Q: The target is a PRC-barrel domain protein: MATRAWDAWNYRESAEVTTRGKDLTGFSVEAVDGHIGKIDRTTLDVDSSFVVVDTGPWIVGRKVMLPAGTIDRVDWNDEKVHVDRTKDQIKDSPELTDADLDNPEYRHRLGTYYGDTYDRTLP

The starting minibinder is: DYYLIEIRYKILKELNIEKYSKENLFELRQKLKEILREQIEGYPFEKRIKASRAASQLWLKIFEKIENQ

Folding the sequences together gives this model.
């Protein structure tokens, strides 16, 4: 059954990632309310696209995974990736471990987590 | 790994890349996604991941062809 639900693991048209053929590694990542780090790893796999962000001083010793669907736009000249979630929403997401990169249970939890943040509309 | 060969063949057969240009590459990507989803329905996670990677490698080749038009 087709839904209009958020497509977590594919890049949005507005991001222009799949249509540019360029790698995002090293780009800065900006939440709606500030800088969160730089992209450490990325993939363009169909239905499995995400970035891993090295948060540096923000959350010392931690990396976060962002499903591709959280990326609203990319400033290719400035090498910045804009995510339309807040720093708190990203900080509160399921914690990424090295074992989780290919873990279907983690990906399900992460996709559900962010999907809920998009489904929460104020009255 | 015959299922990966069949997936590539099915994508190329159904995708009809000759009708696409730089201006509608996103629509082509979306059609590739839909074809892939139909072919891997019911597959376990490990097979789906390999199929996604194969489709993405094929996407890069399709992208290059259209960029060279």
């Amino acid at each position: 059954m087709a839904t209009r639900a958020w497509d977590a693991w594919n890049y949005r048209e507005s991001a222009e990632v799949t249509t540019r053929g360029k790698d995002l590694t090293g780009f800065s990542v900006e939440a709606v309310d500030g800088h969160i780090g730089k992209i450490d790893r990325t993939t363009l796999d169909v239905d499995s696209s995400f970035v891993v962000v090295d948060t540096g001083p923000w959350i010392v010793g931690r990396k976060v995974m962002l499903p591709a669907g959280t990326i609203d736009r990319v400033d290719w000249n400035d090498e910045k990736v804009h995510v339309d979630r807040t720093k708190d929403q990203i900080k509160d997401s399921p914690e990424l471990t090295d074992a989780d990169l290919d873990n279907p249970e983690y990906r399900h939890r992460l996709g559900t987590y962010y999907g809920d943040t998009y489904d929460r509309t104020l009255p | 790994d015959y299922y990966l060969i069949e997936i590539r063949y099915k994508i190329l057969k159904e995708l009809n890349i000759e009708k696409y240009s730089k201006e509608n590459l996103f629509e082509l990507r979306q059609k590739l996604k839909e074809i892939l989803r139909e072919q891997i329905e019911g597959y376990p996670f490990e097979k789906r991941i390999k199929a996604s990677r194969a489709a993405s490698q094929l996407w890069l080749k399709i992208f290059e062809k259209i960029e060279n038009q």

A: Every structure, gain, loss and tie described here is a computed estimate rather than a measurement.

Q: The first mutant changes binder Phe26 to Glu and Arg53 to Trp. Phe26 lies against target Arg12 and Glu13, while Arg53 forms a salt bridge with target Asp45. With the starting design as the reference, is the effect enhancing, neutral or detrimental?

A: Strongly detrimental to predicted affinity, so the reference stays. No reliable complex emerges, perhaps because ring packing and a charge pair disappear together.

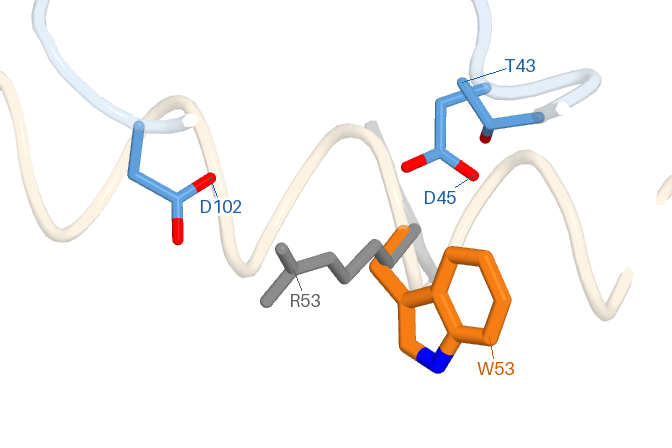
Arg53 to Trp is overlaid on the reference near target Asp45 and Asp102, with the old side chain gray, the new orange and the target blue. Each close-up shows one of several predicted models, with close polar atoms joined by dashes; the discussion ignores those that don't recur across predictions.

Q: Binder Leu25 touches target Thr19, and Arg37 pairs with target Asp7 and Asp47. Does Leu25 to Val with Arg37 to Ala favour or disfavour binding?

A: It disfavours predicted binding and is dropped. The binder's placement becomes uncertain; alanine cannot bridge two carboxylates, though the shorter valine may also contribute.

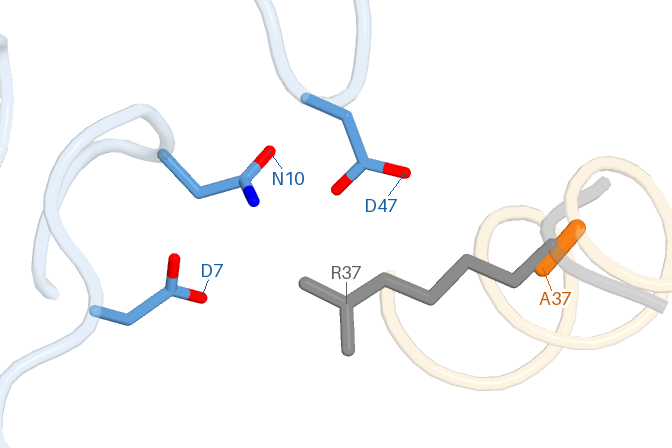
Arg37 to Ala is shown with target Asp7, Asn10 and Asp47.

Q: Binder Phe45 rests against target Asp102 and Pro104. Ser56 touches target Asp45 and hydrogen-bonds to the flanking Leu44 and Val46 backbone. Does Phe45 to Tyr with Ser56 to Thr lose or gain affinity?

A: It gains predicted affinity and becomes the reference. Tyr45 stays on target Pro104. Thr56 keeps only the Val46 hydrogen bond but nestles against target Leu44 and Asp45, and binder Arg29 now reaches Val46. Threonine's methyl may tighten the fit, although neither edit is isolated.

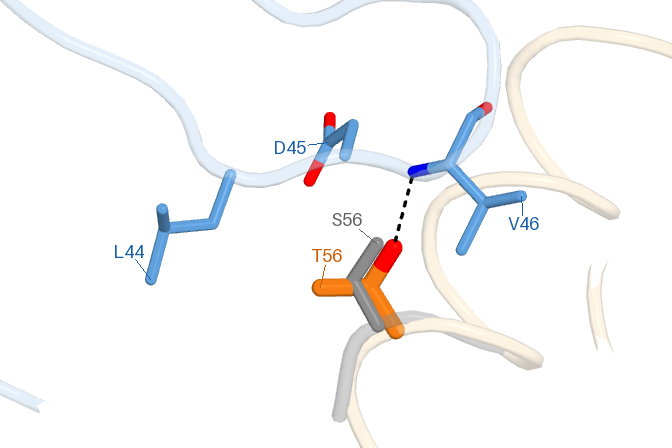
Ser56 to Thr is shown with target Leu44, Asp45 and Val46.

Q: Binder Arg53 pairs with target Asp45, and Ala55 grazes target Val46. Does Arg53 to Val with Ala55 to Leu undermine what the reference does well?

A: Yes, severely, in the prediction. No dependable arrangement is found. Valine cannot make the salt bridge, and leucine may crowd the target loop.

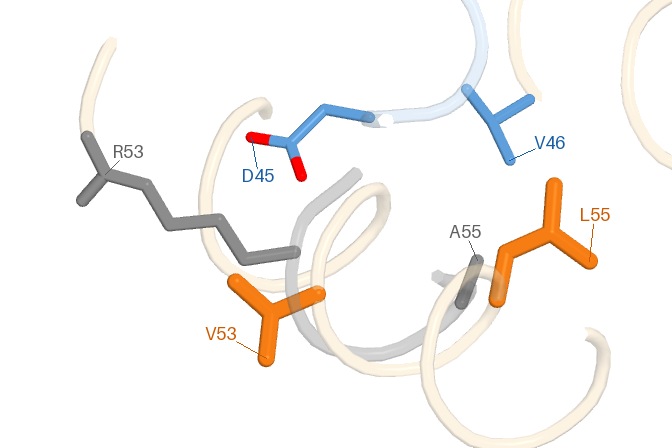
Arg53 to Val and Ala55 to Leu are overlaid on the reference beside target Asp45 and Val46.

Q: Binder Arg29 touches target Thr18 and Val46 and hydrogen-bonds to the target's Leu44 backbone. Ile49 brushes target Ser48 and Arg107. Is binding lost with Arg29 to Met and Ile49 to Val?

A: Yes, predicted binding declines sharply, leaving the geometry unresolved. Methionine is long but lacks arginine's hydrogen-bond donors, which may matter here.

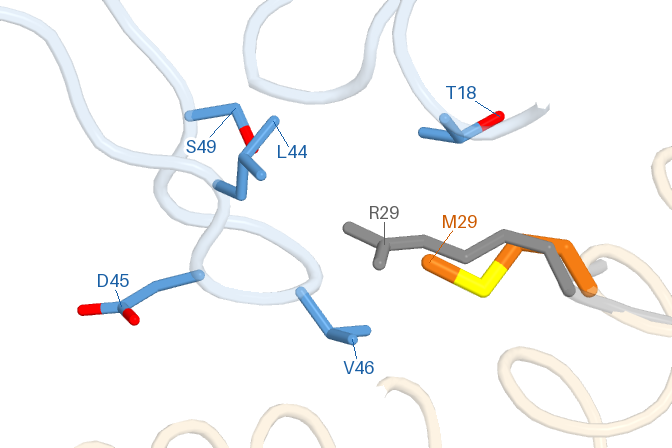
Arg29 to Met is shown with target Thr18, Leu44 and Val46.

Q: Binder Lys33 pairs with target Asp7 and touches target Val46. How would you classify Lys33 to Arg, combined with Arg29 to Asn at that backbone-binding position?

A: Highly detrimental, as modelled, with no trustworthy placement. Position 33 keeps its charge, so asparagine's short reach is a plausible but unproven cause.

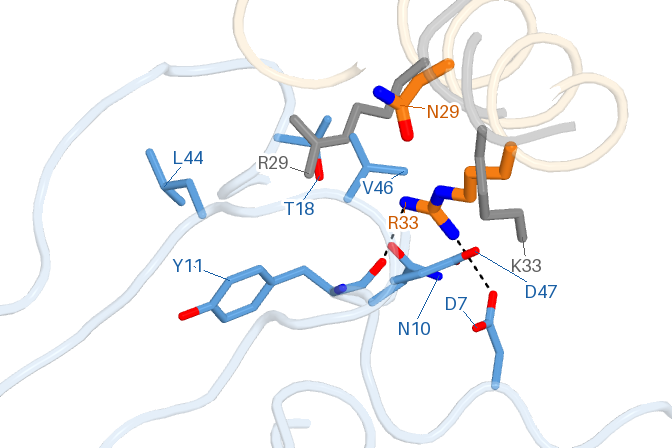
Lys33 to Arg and Arg29 to Asn are shown with target Asp7, Thr18, Leu44 and Val46.

Q: Phe26 to Leu replaces the ring on target Arg12 and Glu13, and Lys33 to His replaces the partner of target Asp7. Does the pair favour binding?

A: It heavily disfavours computed binding. The contacts cannot be read with confidence, but losing a flat packing surface and a long, charged side chain could each hurt.

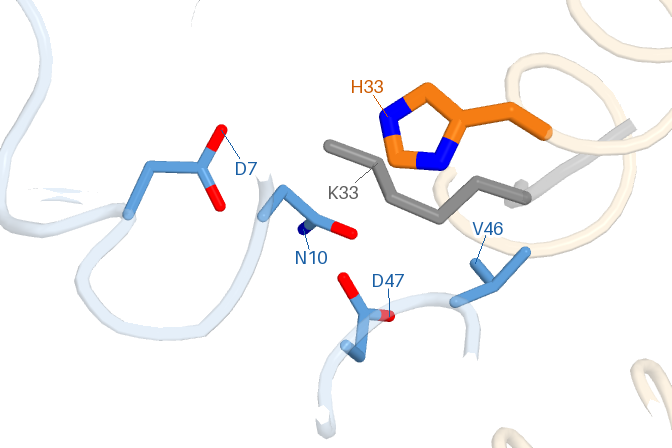
Lys33 to His is shown with target Asp7, Val46 and Asp47.

Q: At those same contacts, does Phe26 to Asn with Lys33 to Tyr gain or lose affinity?

A: It loses a great deal of predicted affinity, again without a clear bound structure. Asparagine probably substitutes poorly for the ring, and tyrosine may be too bulky beside target Val46.

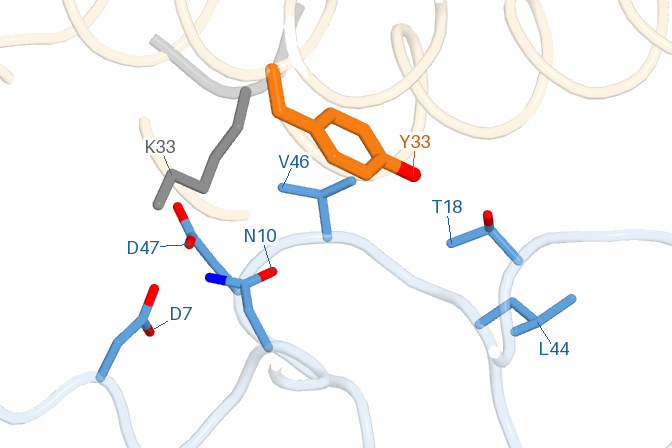
Lys33 to Tyr is shown with target Asp7, Val46 and Asp47.

Q: Binder Tyr45 sits on target Pro104, and Ser52 hydrogen-bonds to the target's Val46 backbone. Does Tyr45 to Gly with Ser52 to Trp undermine the reference?

A: Yes, it is predicted to. Gly45 scarcely reaches the proline, and Trp52 trades the hydrogen bond for packing along target Val46, Asp47 and Ser48. Binder Ile49 picks up target Pro104, while Leu25 leaves target Thr19. The new packing apparently fails to repay the losses.

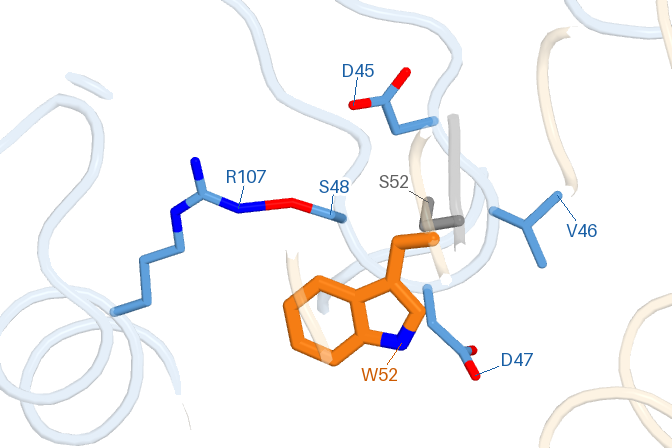
Ser52 to Trp is shown with target Val46, Asp47 and Ser48.

Q: Is binding lost with Phe26 to Arg, beside target Arg12 and Glu13, plus Tyr45 to Phe, on target Pro104?

A: Yes, modelled binding falls steeply. Arg26 keeps target Glu13 and forms a salt bridge with target Glu16, but leaves Arg12. Phe45 holds the proline, while binder Arg29 loses target Val46. A new charge pair may be poor compensation for the ring's packing.

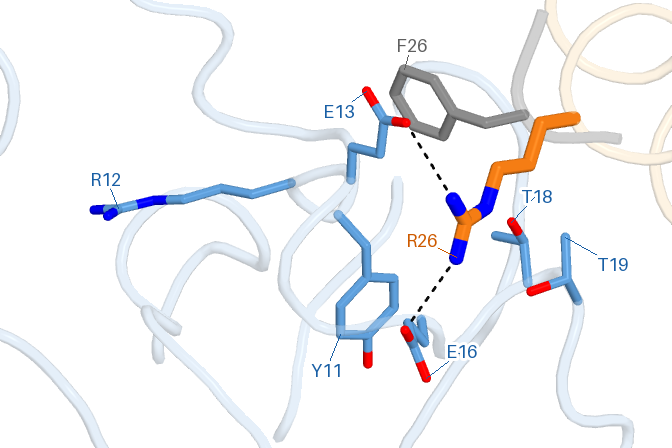
Phe26 to Arg is shown with target Arg12, Glu13 and Glu16.

Q: Binder Phe63 covers target Thr19, Arg20 and Gly21, while Arg29 holds the target's Leu44 backbone. Is Arg29 to Thr with Phe63 to Ser enhancing, neutral or detrimental?

A: Very detrimental, by prediction, and no convincing complex forms. Both replacements are probably too short to span the original contacts.

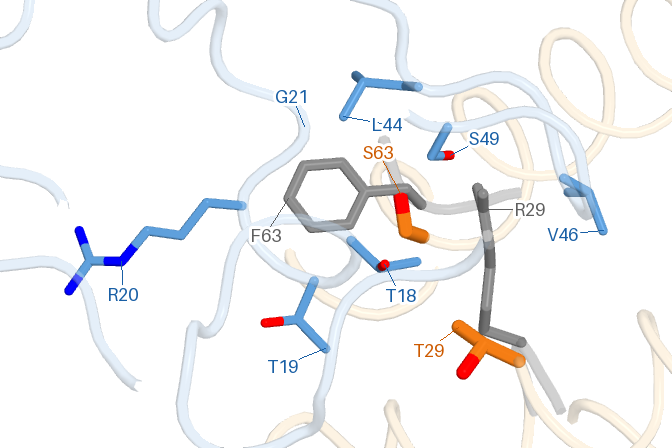
Arg29 to Thr and Phe63 to Ser are shown with target Thr18, Thr19, Arg20, Gly21 and Leu44.

Q: Binder Lys33 pairs with target Asp7, and Thr56 hydrogen-bonds to the target's Val46 backbone. Does Lys33 to Thr with Thr56 to Asn favour or disfavour binding?

A: It favours predicted binding and becomes the reference, although both those interactions go. Thr33 fits against target Val46 and Asp47, and Asn56 against target Leu44 and Asp45. Binder Ser52 and Arg53 gain packing with Asp45, and Ser52 adds a backbone-to-backbone hydrogen bond with Val46, which binder Arg29 stops touching. Closer seating on this loop may outweigh the losses.

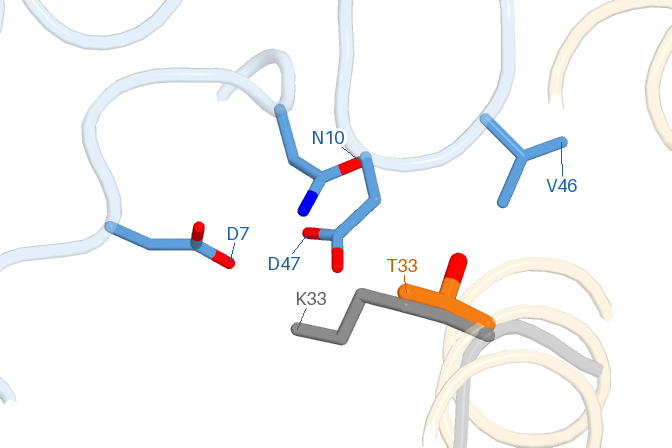
Lys33 to Thr is shown with target Asp7, Val46 and Asp47.

Q: Binder Leu28 has no lasting target contact, and Asn56 meets target Leu44 and Asp45. Does Leu28 to Ala with Asn56 to Thr undermine the new reference?

A: Yes, expected binding weakens. Thr56 regains its hydrogen bond to target Val46, but the added contacts of binder Ser52 and Arg53 vanish. That suggests asparagine supports the closer seating, though trimming Leu28 could also loosen the fold.

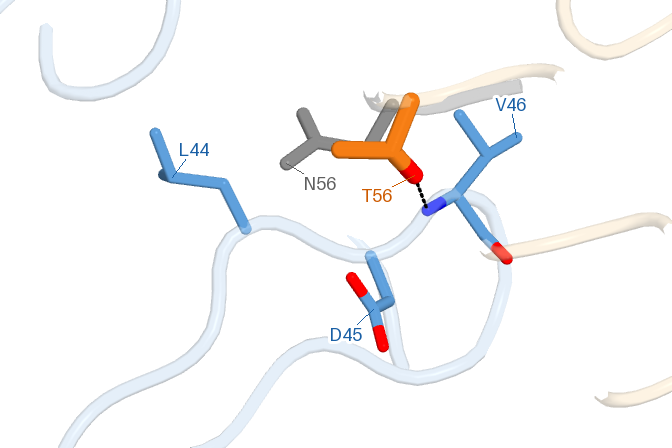
Asn56 to Thr is shown with target Leu44, Asp45 and Val46.

Q: Binder Leu32 touches target Val46, and Arg53 grips target Asp45. Is binding lost with Leu32 to Phe and Arg53 to Tyr?

A: Yes, a large decline is predicted, with no settled binding mode. Tyrosine lacks the positive charge that suits aspartate, and phenylalanine may overfill the space beside the valine.

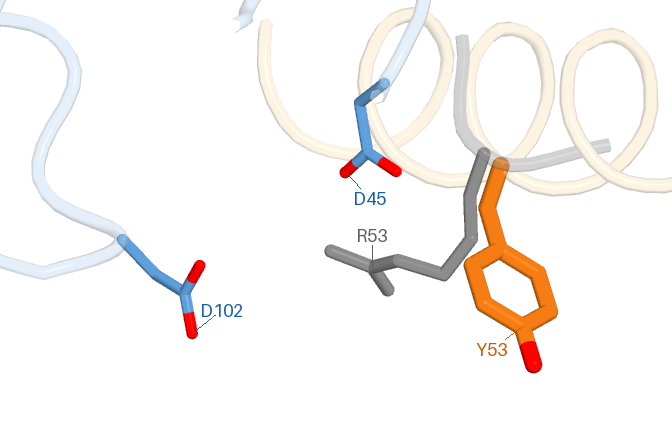
Arg53 to Tyr is overlaid on the reference near target Asp45 and Asp102.

Q: Neither binder Glu46 nor Glu67 consistently touches the target. How would you classify Glu46 to Lys with Glu67 to Lys?

A: About neutral for computed affinity, so the reference stays. Neither lysine finds a stable target partner, which likely explains why the charge reversals matter little.

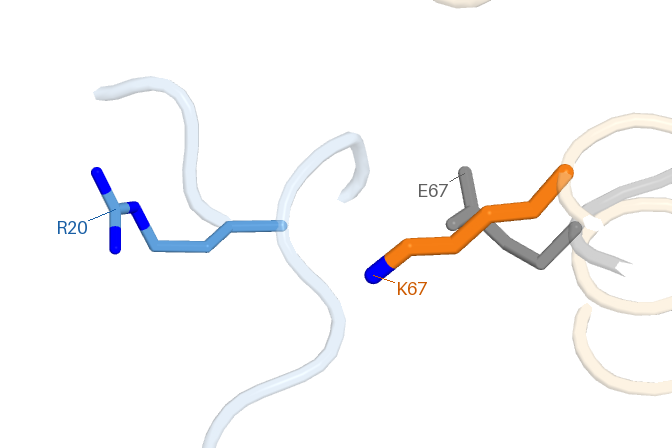
Glu67 to Lys is shown with target Arg20.

Q: Binder Phe26 still meets target Arg12 and Glu13, and Arg29 meets target Thr18 and Leu44. Does Phe26 to Ala with Arg29 to Thr favour binding?

A: It strongly disfavours predicted binding. The docking is unreliable, plausibly because both the ring and the long hydrogen-bond donor are gone.

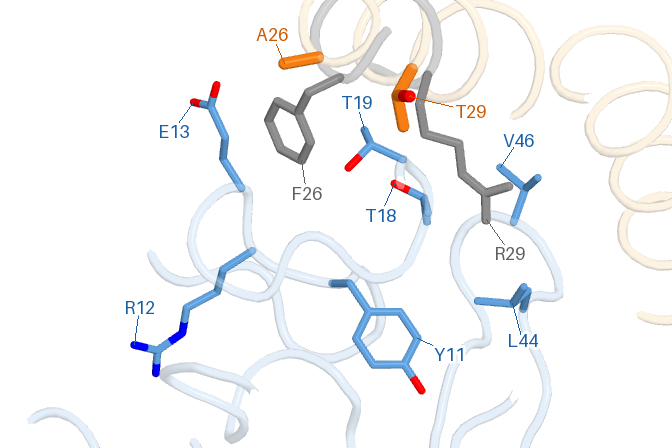
Phe26 to Ala and Arg29 to Thr are overlaid on the reference near target Arg12, Glu13, Thr18 and Leu44.

Q: Binder Leu32 and Ser52 both engage target Val46. Does Leu32 to His with Ser52 to Glu lose or gain affinity?

A: It loses much of its modelled affinity, and its position is uncertain. Histidine brings polarity to a hydrophobic contact, while glutamate may be repelled by target Asp45 and Asp47.

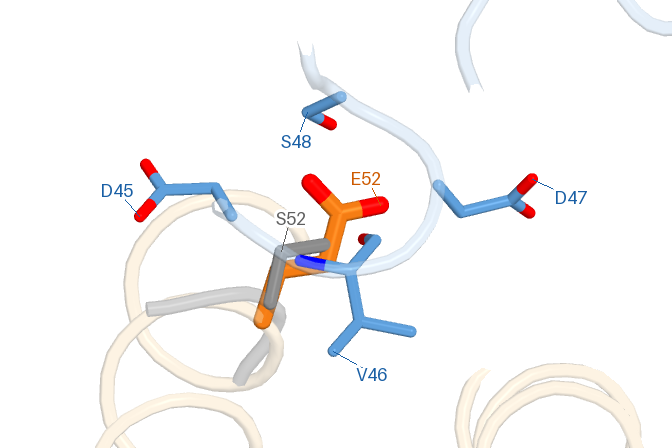
Ser52 to Glu is overlaid on the reference beside target Asp45, Val46 and Asp47.

Q: Binder Ile49 skims target Ser48 and Arg107, while Asn56 rests on target Leu44 and Asp45. Does Ile49 to Gly with Asn56 to Phe undermine the reference?

A: Yes, greatly, as computed. Gly49 loses touch, while Phe56 keeps the same neighbours. Binder Arg29 gains target Val46 and Ser52 bonds to target Ser48, but Tyr45 leaves target Asp102 and Trp59 loses its hydrogen bond to the target's Thr18 backbone. The ring may disturb the seating, and glycine may destabilise the third helix.

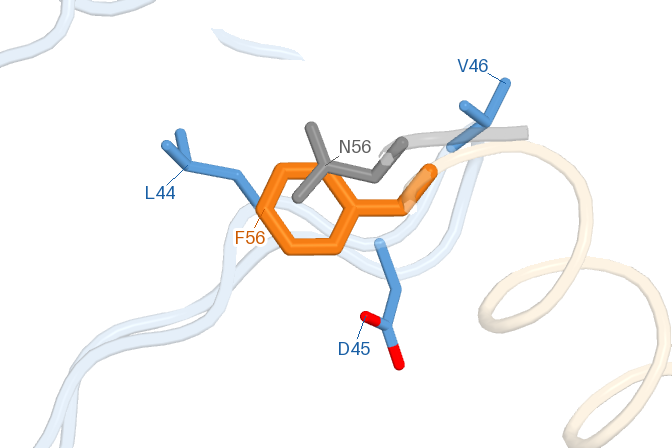
Asn56 to Phe is shown with target Leu44, Asp45 and Val46.

Q: Binder Leu32 and Ala55 both lie against target Val46. Is binding lost with Leu32 to Met and Ala55 to Ser?

A: Yes, predicted binding drops sharply. Neither new residue holds the target, and the binder shifts. New contacts, including a salt bridge from binder Arg48 to target Asp47, accompany losses at target Arg12, Thr19 and Leu44. A snug hydrophobic fit around Val46 probably keeps the interface aligned.

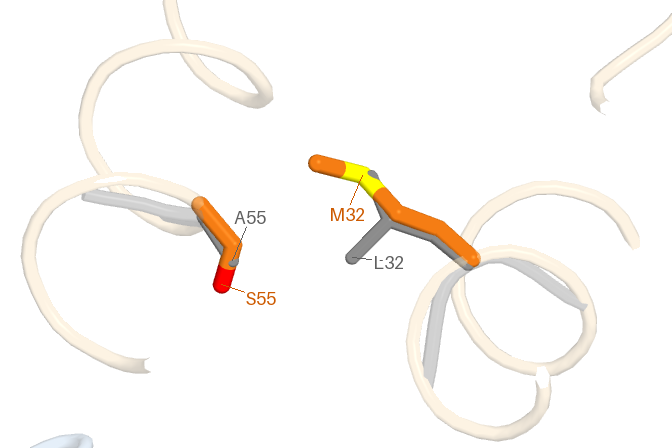
Leu32 to Met and Ala55 to Ser are shown with the reference binder overlaid on the mutant.

Q: Which design comes out best overall?

A: The one carrying Lys33 to Thr, Phe45 to Tyr and Ser56 to Asn. Its interface is confidently modelled, and it is predicted to bind far better than the start. Its sequence is: DYYLIEIRYKILKELNIEKYSKENLFELRQKLTEILREQIEGYPYEKRIKASRAANQLWLKIFEKIENQ

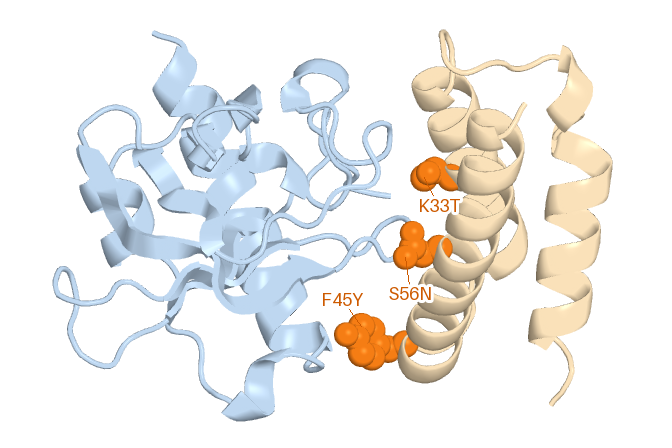
The final complex shows the target in pale blue, the binder in pale orange and the changed side chains as orange spheres.

Q: What does this target want from a binder?

A: The predictions favour a close fit around the target loop from Leu44 to Asp47. Binder Leu32, Thr33, Leu36 and Ala55 surround target Val46, while compact, polar Ser52 and Asn56 lie along the loop. Arginines suit binder positions 29, for the target's Leu44 backbone, and 37 and 53, for its aspartates. Further out, aromatic binder residues Phe26, Tyr45 and Phe63 supply packing, and Trp59 a hydrogen bond.

Because the edits come in pairs, these individual roles are inferences. The predictions argue against removing those arginines or rings, adding bulk or negative charge beside the loop, and valuing a salt bridge above the overall fit.